Client: The target is a cyclophilin TM1367-like domain-containing protein.

Target sequence: MKVRLVIDEEVFEAELFDTPLGRAIAALLPVEGRGAFWGSEIYFPIALRRSLERPQELVQPGDLAYWPGGPSFCIFWGPTPISGPGEIRPASEVEVFGRITSDLAGFDRVKRPVVRVERVE

Starting minibinder: QSAAERARLFRGLQEPESEEELEENFERLVELYREDPEDFHVRRLVDALKARFARGDGSAREYARRLEELQ

Predicted structure:
């Protein structure tokens, strides 16, 4: 499923995976919130509580992930404060449910952690 | 608590100038968690520090255990 992320004044294109989690997130859209930066991550709360089916301790640039600790929608584009060299490490286990498909350079211009996520079409 | 306080605690718990400063910051974190266990900013801090402490030496791992018991 194609989605649009509007973060501060920047627009990103992304896709949600066709997984149980990806479908659960898609069912919530549109979502919006004011979150927080955590290194090269923005996370904001969402009204979804569920167990992780495919937990991960590491993610890739552009990954969209669910963090049950918030619970939160997490957006990664680079290292977090606990990342080691060459890795992107979330605060605790997450499950990746999508990925940004457009250029990540726009994150350099994001100043406020205000996010809106909507379906395309 | 404010975003500035959370940043100071995160830094002070990872790079303390003394064992006394480490313990003081830890007790403040525990206090914040107990005041509102559902605050997602504080929950993020607890998760991140627990992961970081668990990867450290025996002293740091004791702090990780204390955070695990807090939750």
């Amino acid at each position: 499923m194609k989605v649009r992320l509007v973060i501060d004044e920047e627009v990103f294109e992304a896709e949600l995976f066709d997984t149980p989690l990806g479908r659960a997130i898609a069912a919530l859209l549109p979502v919006e919130g004011r979150g927080a930066f955590w290194g090269s991550e923005i996370y904001f709360p969402i009204a979804l509580r569920r167990s992780l089916e495919r937990p991960q301790e590491l993610v890739q640039p552009g990954d969209l992930a669910y963090w049950p600790g918030g619970p939160s929608f997490c957006i990664f584009w680079g290292p977090t404060p606990i990342s080691g060299p060459g890795e992107i490490r979330p605060a605790s286990e997450v499950e990746v449910f999508g990925r940004i498909t457009s250029d990540l350079a726009g994150f350099d211009r994001v100043k406020r952690p205000v996010v809106r996520v909507e379906r395309v079409e | 608590q404010s975003a500035a306080e959370r940043a100071r605690l995160f830094r002070g718990l990872q790079e303390p100038e003394s064992e006394e400063e480490l313990e003081e910051n830890f007790e403040r974190l525990v206090e914040l968690y107990r005041e509102d266990p559902e605050d997602f900013h504080v929950r993020r801090l607890v998760d991140a520090l627990k992961a970081r402490f668990a990867r450290g030496d025996g002293s740091a791992r004791e702090y990780a255990r204390r955070l695990e018991e807090l939750q």

Consultant: All structures and binding effects here are model predictions, so experiments might show something different.

Client: The first candidate carries A48G and R52K in binder helix 3. A48 rests against target W38, I82 and A91, while R52 grazes I82. Would these substitutions make a poorer binder?

Consultant: No, a far better one is predicted, and it becomes the incumbent. G48 only brushes those three residues, K52 packs against target I82, and binder R43 gains packing on target G69. Removing the methyl group may let the helix sit closer, though neither substitution is tested alone.

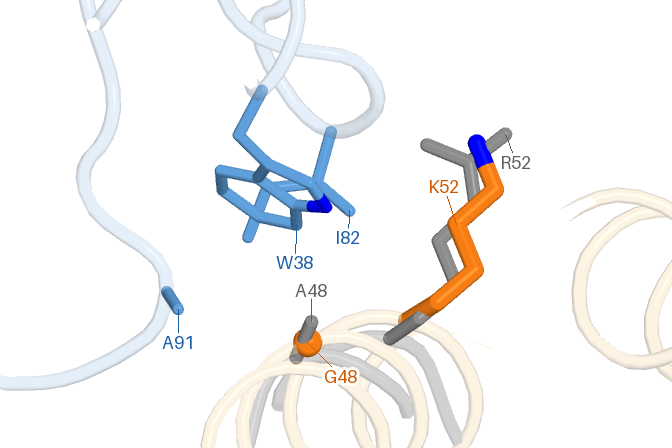
A48G and R52K beside target W38, I82 and A91, with old side chains gray, new ones orange and target residues blue. Here and below, any dashes link polar atoms that lie close in one sampled model; the description keeps to bonds found in a majority of the models.

Client: Binder R55, in helix 3, hydrogen-bonds to the backbone of target I82 but lies near the like-charged target R89. How does R55M change affinity?

Consultant: It probably lowers it sharply, so the incumbent stays. No reliable pose emerges, leaving the new contacts unknown. Methionine's side chain cannot donate that hydrogen bond, which may matter more than relieving repulsion.

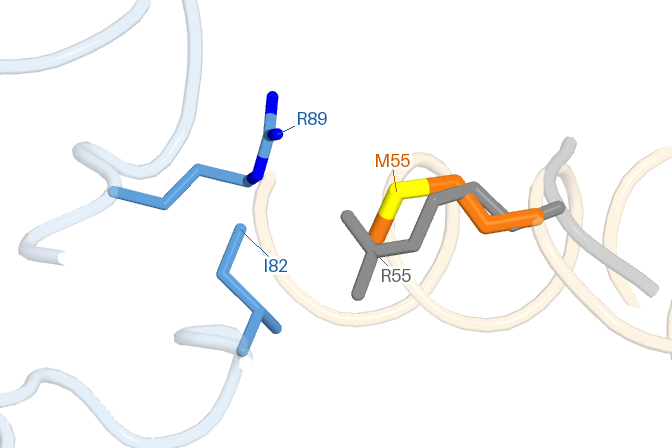
R55M with target I82 and R89.

Client: In binder helix 1, F10 lies against target P81. Would you expect F10L to destabilise the complex?

Consultant: No, the complex is likely stabilised, and F10L joins the incumbent. Leucine touches target P81 and W38, and binder L45 now meets W38 too. A smaller hydrophobic side chain may help both helices settle around that tryptophan.

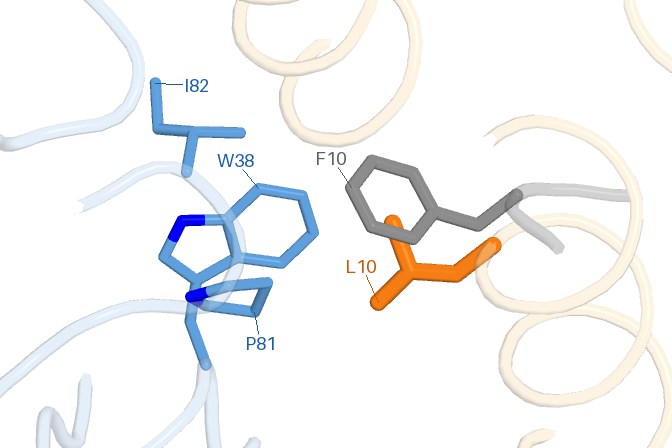
F10L with target W38, P81 and I82.

Client: Next come F40Y and R55I in helix 3. F40 contacts target Y43, P45 and G70; R55 bonds to target I82 and leans on R89. Does this candidate bind less or more avidly than the incumbent?

Consultant: Less avidly, by prediction, so it is dropped. Y40 keeps the same partners, but I55 has no stable contact, and binder D47 loses its hydrogen bond and packing with target W67. Losing the arginine's backbone bond may again be costly.

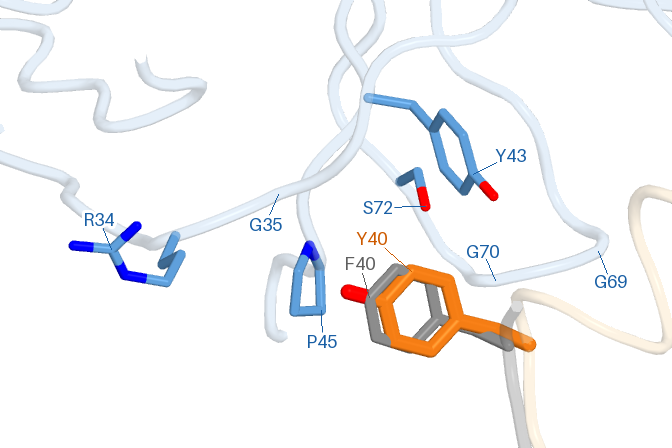
F40Y with target residues including Y43, P45 and G70.

Client: What does F40Y alone, at that same patch, do to the strength of the complex?

Consultant: Nothing notable is predicted, and the incumbent stands. Y40 keeps phenylalanine's contacts, binder H41 gains packing on target Y43, and binder D47 again loses target W67. The hydroxyl seems tolerated, which points to R55I as the previous candidate's problem.

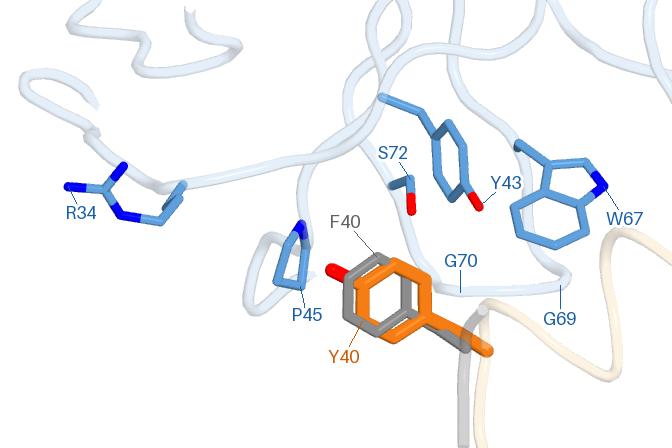
F40Y with target residues including Y43, P45, W67 and G70.

Client: Binder R44, in helix 3, lies against target W38, Y43, W67 and A91 and forms a salt bridge with target E41. Pick the word for binding with R44V: stronger or weaker?

Consultant: Weaker, by a large predicted margin. Valine keeps the aromatic contacts but loses A91 and the salt bridge, and binder D47 loses its bond to W67. A short, beta-branched side chain probably fills this site poorly and suits a helix less well.

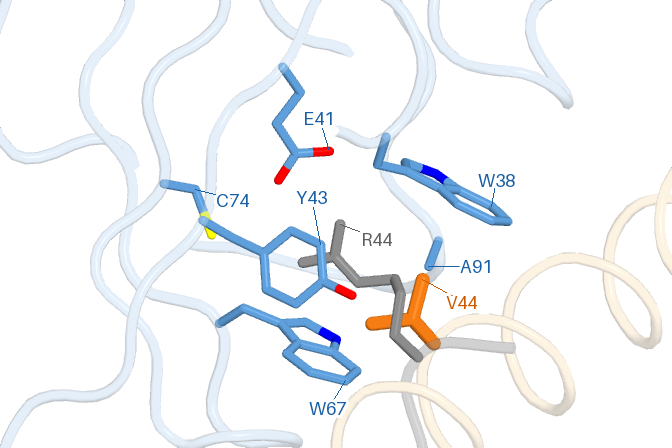
R44V with target residues including W38, E41, Y43, W67 and A91.

Client: Suppose F40M and R44L were present, replacing the ring on target Y43, P45 and G70 and that same arginine. Would the binder become poorer?

Consultant: No, it is predicted to improve, and both enter the incumbent. M40 adds target F44, while L44 retains all the arginine's packing partners without the salt bridge. Binder H41 and R43 gain packing on target Y43 and G69 respectively, although binder D47 loses target W67. Hydrophobic fit may matter more than charge here, but the credit cannot be divided.

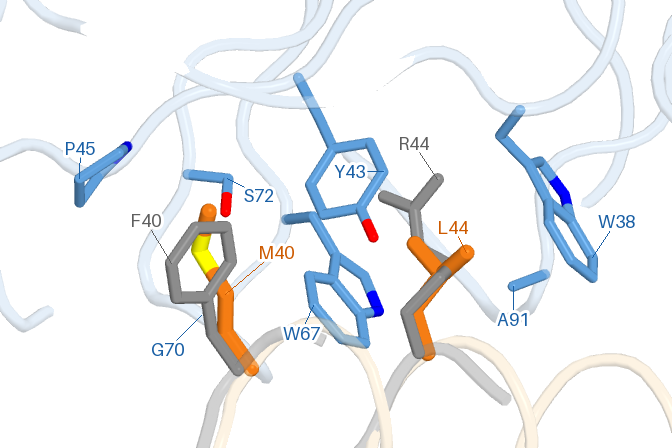
F40M and R44L with target residues including W38, Y43, P45, W67 and A91.

Client: Binder L45, in helix 3, touches target W38. How does L45M change affinity?

Consultant: It probably leaves it unchanged, so L45 stays. Methionine touches the same tryptophan, suggesting that either hydrophobic side chain serves.

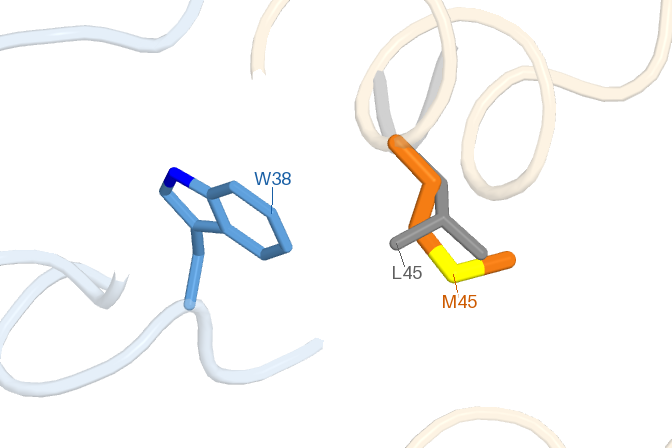
L45M with target W38.

Client: Binder Q14, in helix 1, hydrogen-bonds to the backbone of target P81, and binder G48 skims target W38, I82 and A91. Would you expect Q14N with G48L to destabilise the complex?

Consultant: Yes, it is likely much destabilised. The binder adopts a different pose, with L48 on target W38, Y43 and W67, and N14 merely grazing target A91. Leucine may be too large for the original fit, and asparagine too short for the backbone bond.

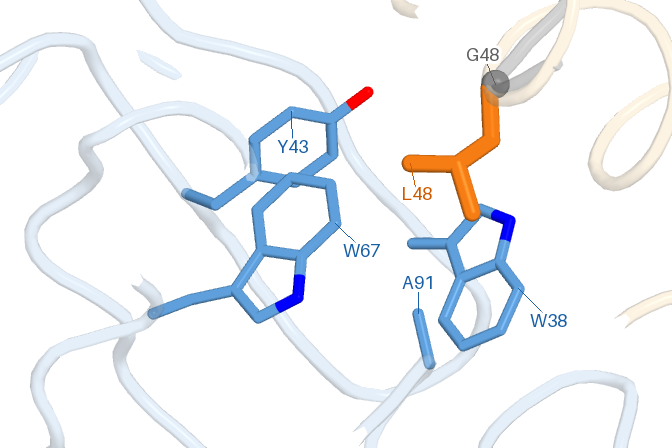
G48L with target W38, Y43, W67 and A91, the old binder laid onto the new pose.

Client: Binder M40 covers target Y43, F44, P45 and G70, and binder L44 meets target W38, Y43, W67 and A91. Does a candidate with M40T and L44Y bind less or more avidly than the incumbent?

Consultant: Far less avidly, the predictions say. T40 loses target F44 and P45, and binder R43 loses packing on target G69. Y44 keeps leucine's partners and even hydrogen-bonds to target E41. Threonine's short reach or tyrosine's bulk could be responsible.

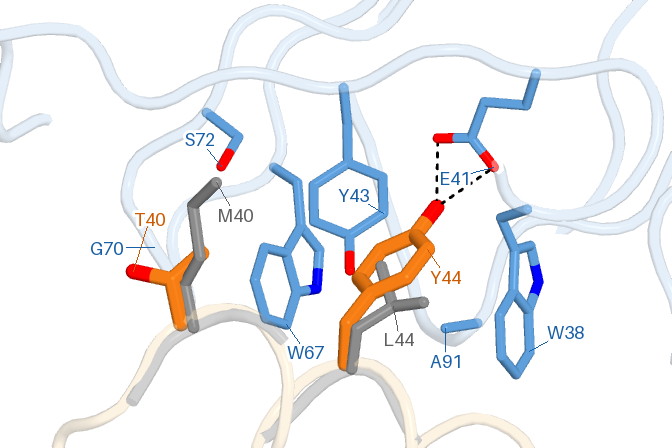
M40T and L44Y with target residues including W38, E41, Y43, W67 and G70.

Client: Binder L10 touches target W38 and P81. Binder D47, in helix 3, contacts target A91 and S92, hydrogen-bonding to the serine. What do L10F and D47T do to the strength of the complex?

Consultant: They are expected to weaken it greatly. F10 adds target I82 and T47 adds target W67, but the S92 bond disappears, as does packing by binder R43 and L45. The missing bond or the larger ring may outweigh the added contacts.

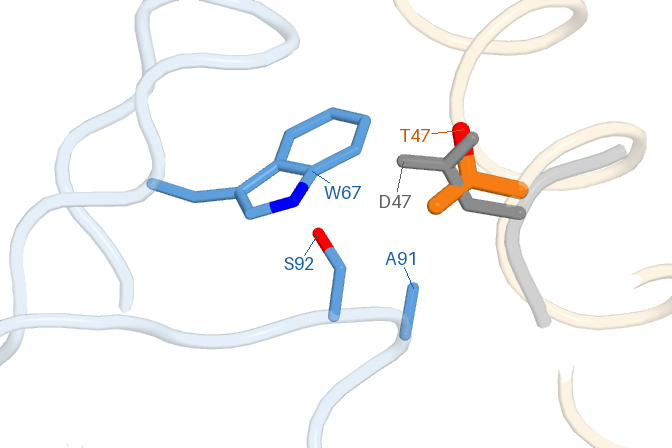
D47T with target W67, A91 and S92.

Client: Binder R43, in helix 3, packs against target G69 and bonds to its backbone, while binder G48 scarcely meets the target. With R43K and G48A, is binding stronger or weaker?

Consultant: Weaker, as modelled. K43 keeps the bond without the packing. A48 presses on target W38, I82 and A91, while binder L10 and L45 lose W38 and binder K52 loses I82. The methyl group may prop the surfaces apart, though lysine could also contribute.

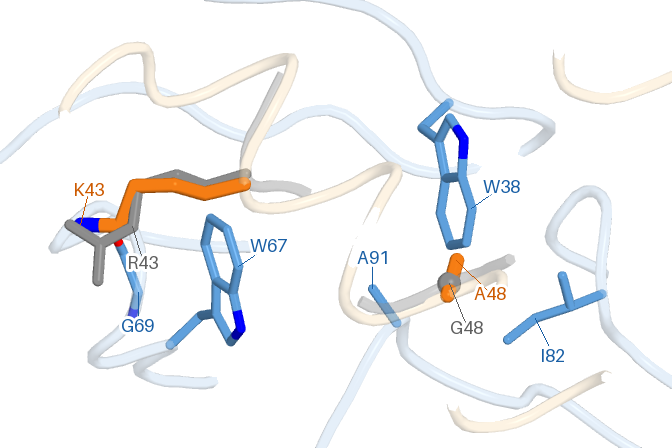
R43K and G48A with target W38, W67, G69, I82 and A91.

Client: Suppose Q14M and R43F replaced the side chains bonding to the target backbone at P81 and G69. Would this be a poorer binder?

Consultant: Yes, a poorer one is predicted. M14 hardly reaches P81, and F43 lies against target W67 and G69. Both hydrogen bonds are gone, and nonpolar contact apparently does not compensate.

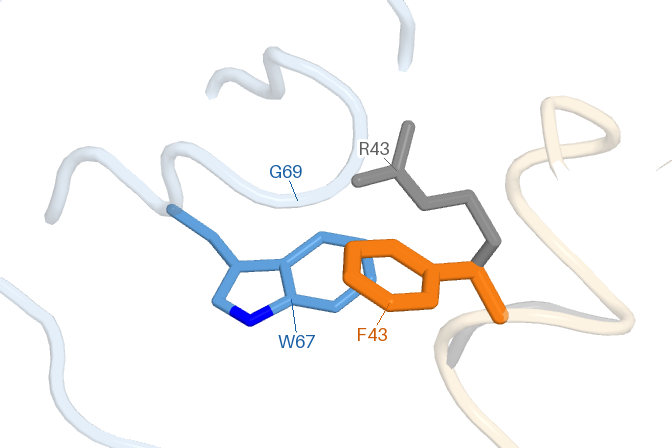
R43F with target W67 and G69.

Client: Binder L10 sits on target W38 and P81, and binder R55 bonds to target I82. How do L10Y and R55M change affinity?

Consultant: They probably lower it steeply. The pose is too uncertain to read contacts from. R55M alone has a similar effect on an earlier incumbent, so tyrosine's share is unclear.

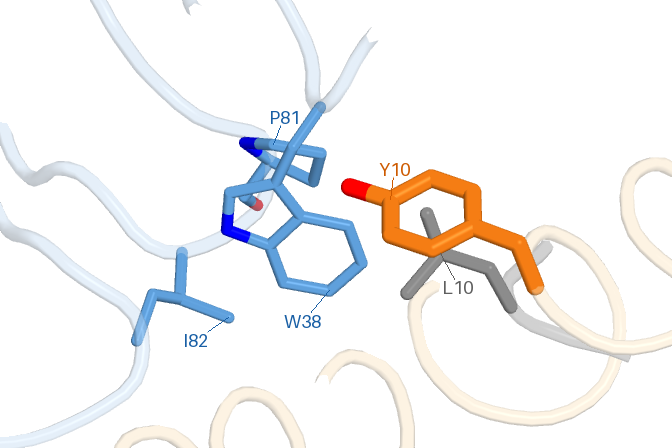
L10Y with target W38, P81 and I82, the variant laid onto the earlier design's pose.

Client: Binder R6, in helix 1, makes no lasting target contact. Would you expect R6G to destabilise the complex?

Consultant: Yes, it is likely destabilised. G6 has no stable contact either, yet binder L10 and L45 lose target W38. Direct contacts at position 6 do not explain this; glycine may loosen the helix carrying L10.

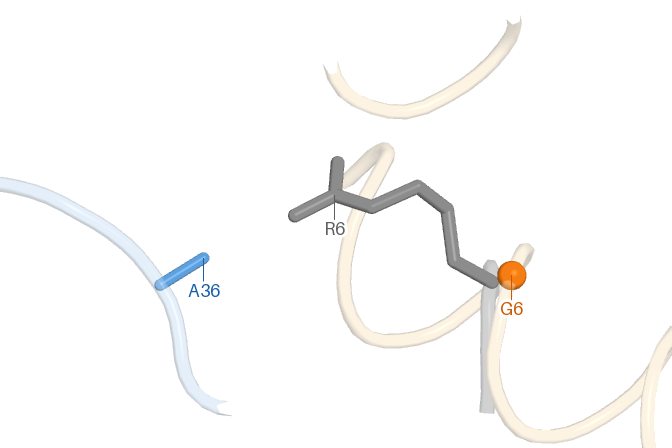
R6G with target A36.

Client: Binder H41, in helix 3, both packs against and hydrogen-bonds to target Y43. Does the H41W candidate bind less or more avidly than the incumbent?

Consultant: Much less avidly, by prediction, and no dependable pose emerges. Tryptophan may be too bulky to reproduce histidine's fit and hydrogen bond.

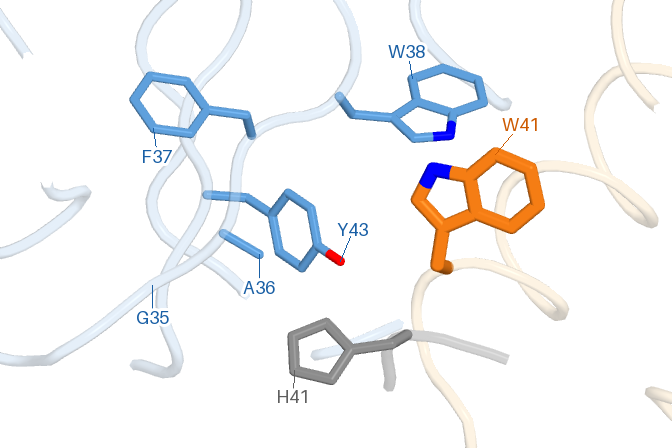
H41W with target residues including A36, W38 and Y43.

Client: Which design comes out best overall?

Consultant: The incumbent carrying F10L, F40M, R44L, A48G and R52K. It is predicted to bind far better than the starting design, with a confidently modelled interface.

Final sequence: QSAAERARLLRGLQEPESEEELEENFERLVELYREDPEDMHVRLLVDGLKAKFARGDGSAREYARRLEELQ

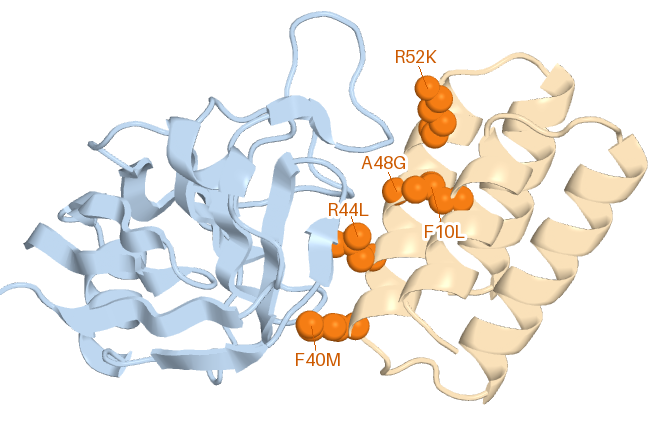
The final complex, with the target pale blue, the binder pale orange and side chains that differ from the start as orange spheres.

Client: What does this target want from a binder?

Consultant: The predictions favor medium-sized hydrophobic side chains against its aromatic surface: binder L44 among target W38, Y43, W67 and A91, binder M40 across target Y43, F44 and P45, and binder L10 and L45 around target W38, with methionine also acceptable at 45. Glycine at binder position 48, paired with K52, seems to allow a close approach.

Around that core, they favor hydrogen bonds: binder Q14, R43 and R55 to the target backbone at P81, G69 and I82 respectively, and binder H41 and D47 to target Y43 and S92. The salt bridge to target E41 appears dispensable.

In the binder, they disfavor valine at 44, tryptophan at 41, glycine at 6 and nonpolar replacements for R55. Larger residues at 48 and losing the bonds at 14, 43 or 47 also look unfavorable, although that evidence comes only from paired substitutions.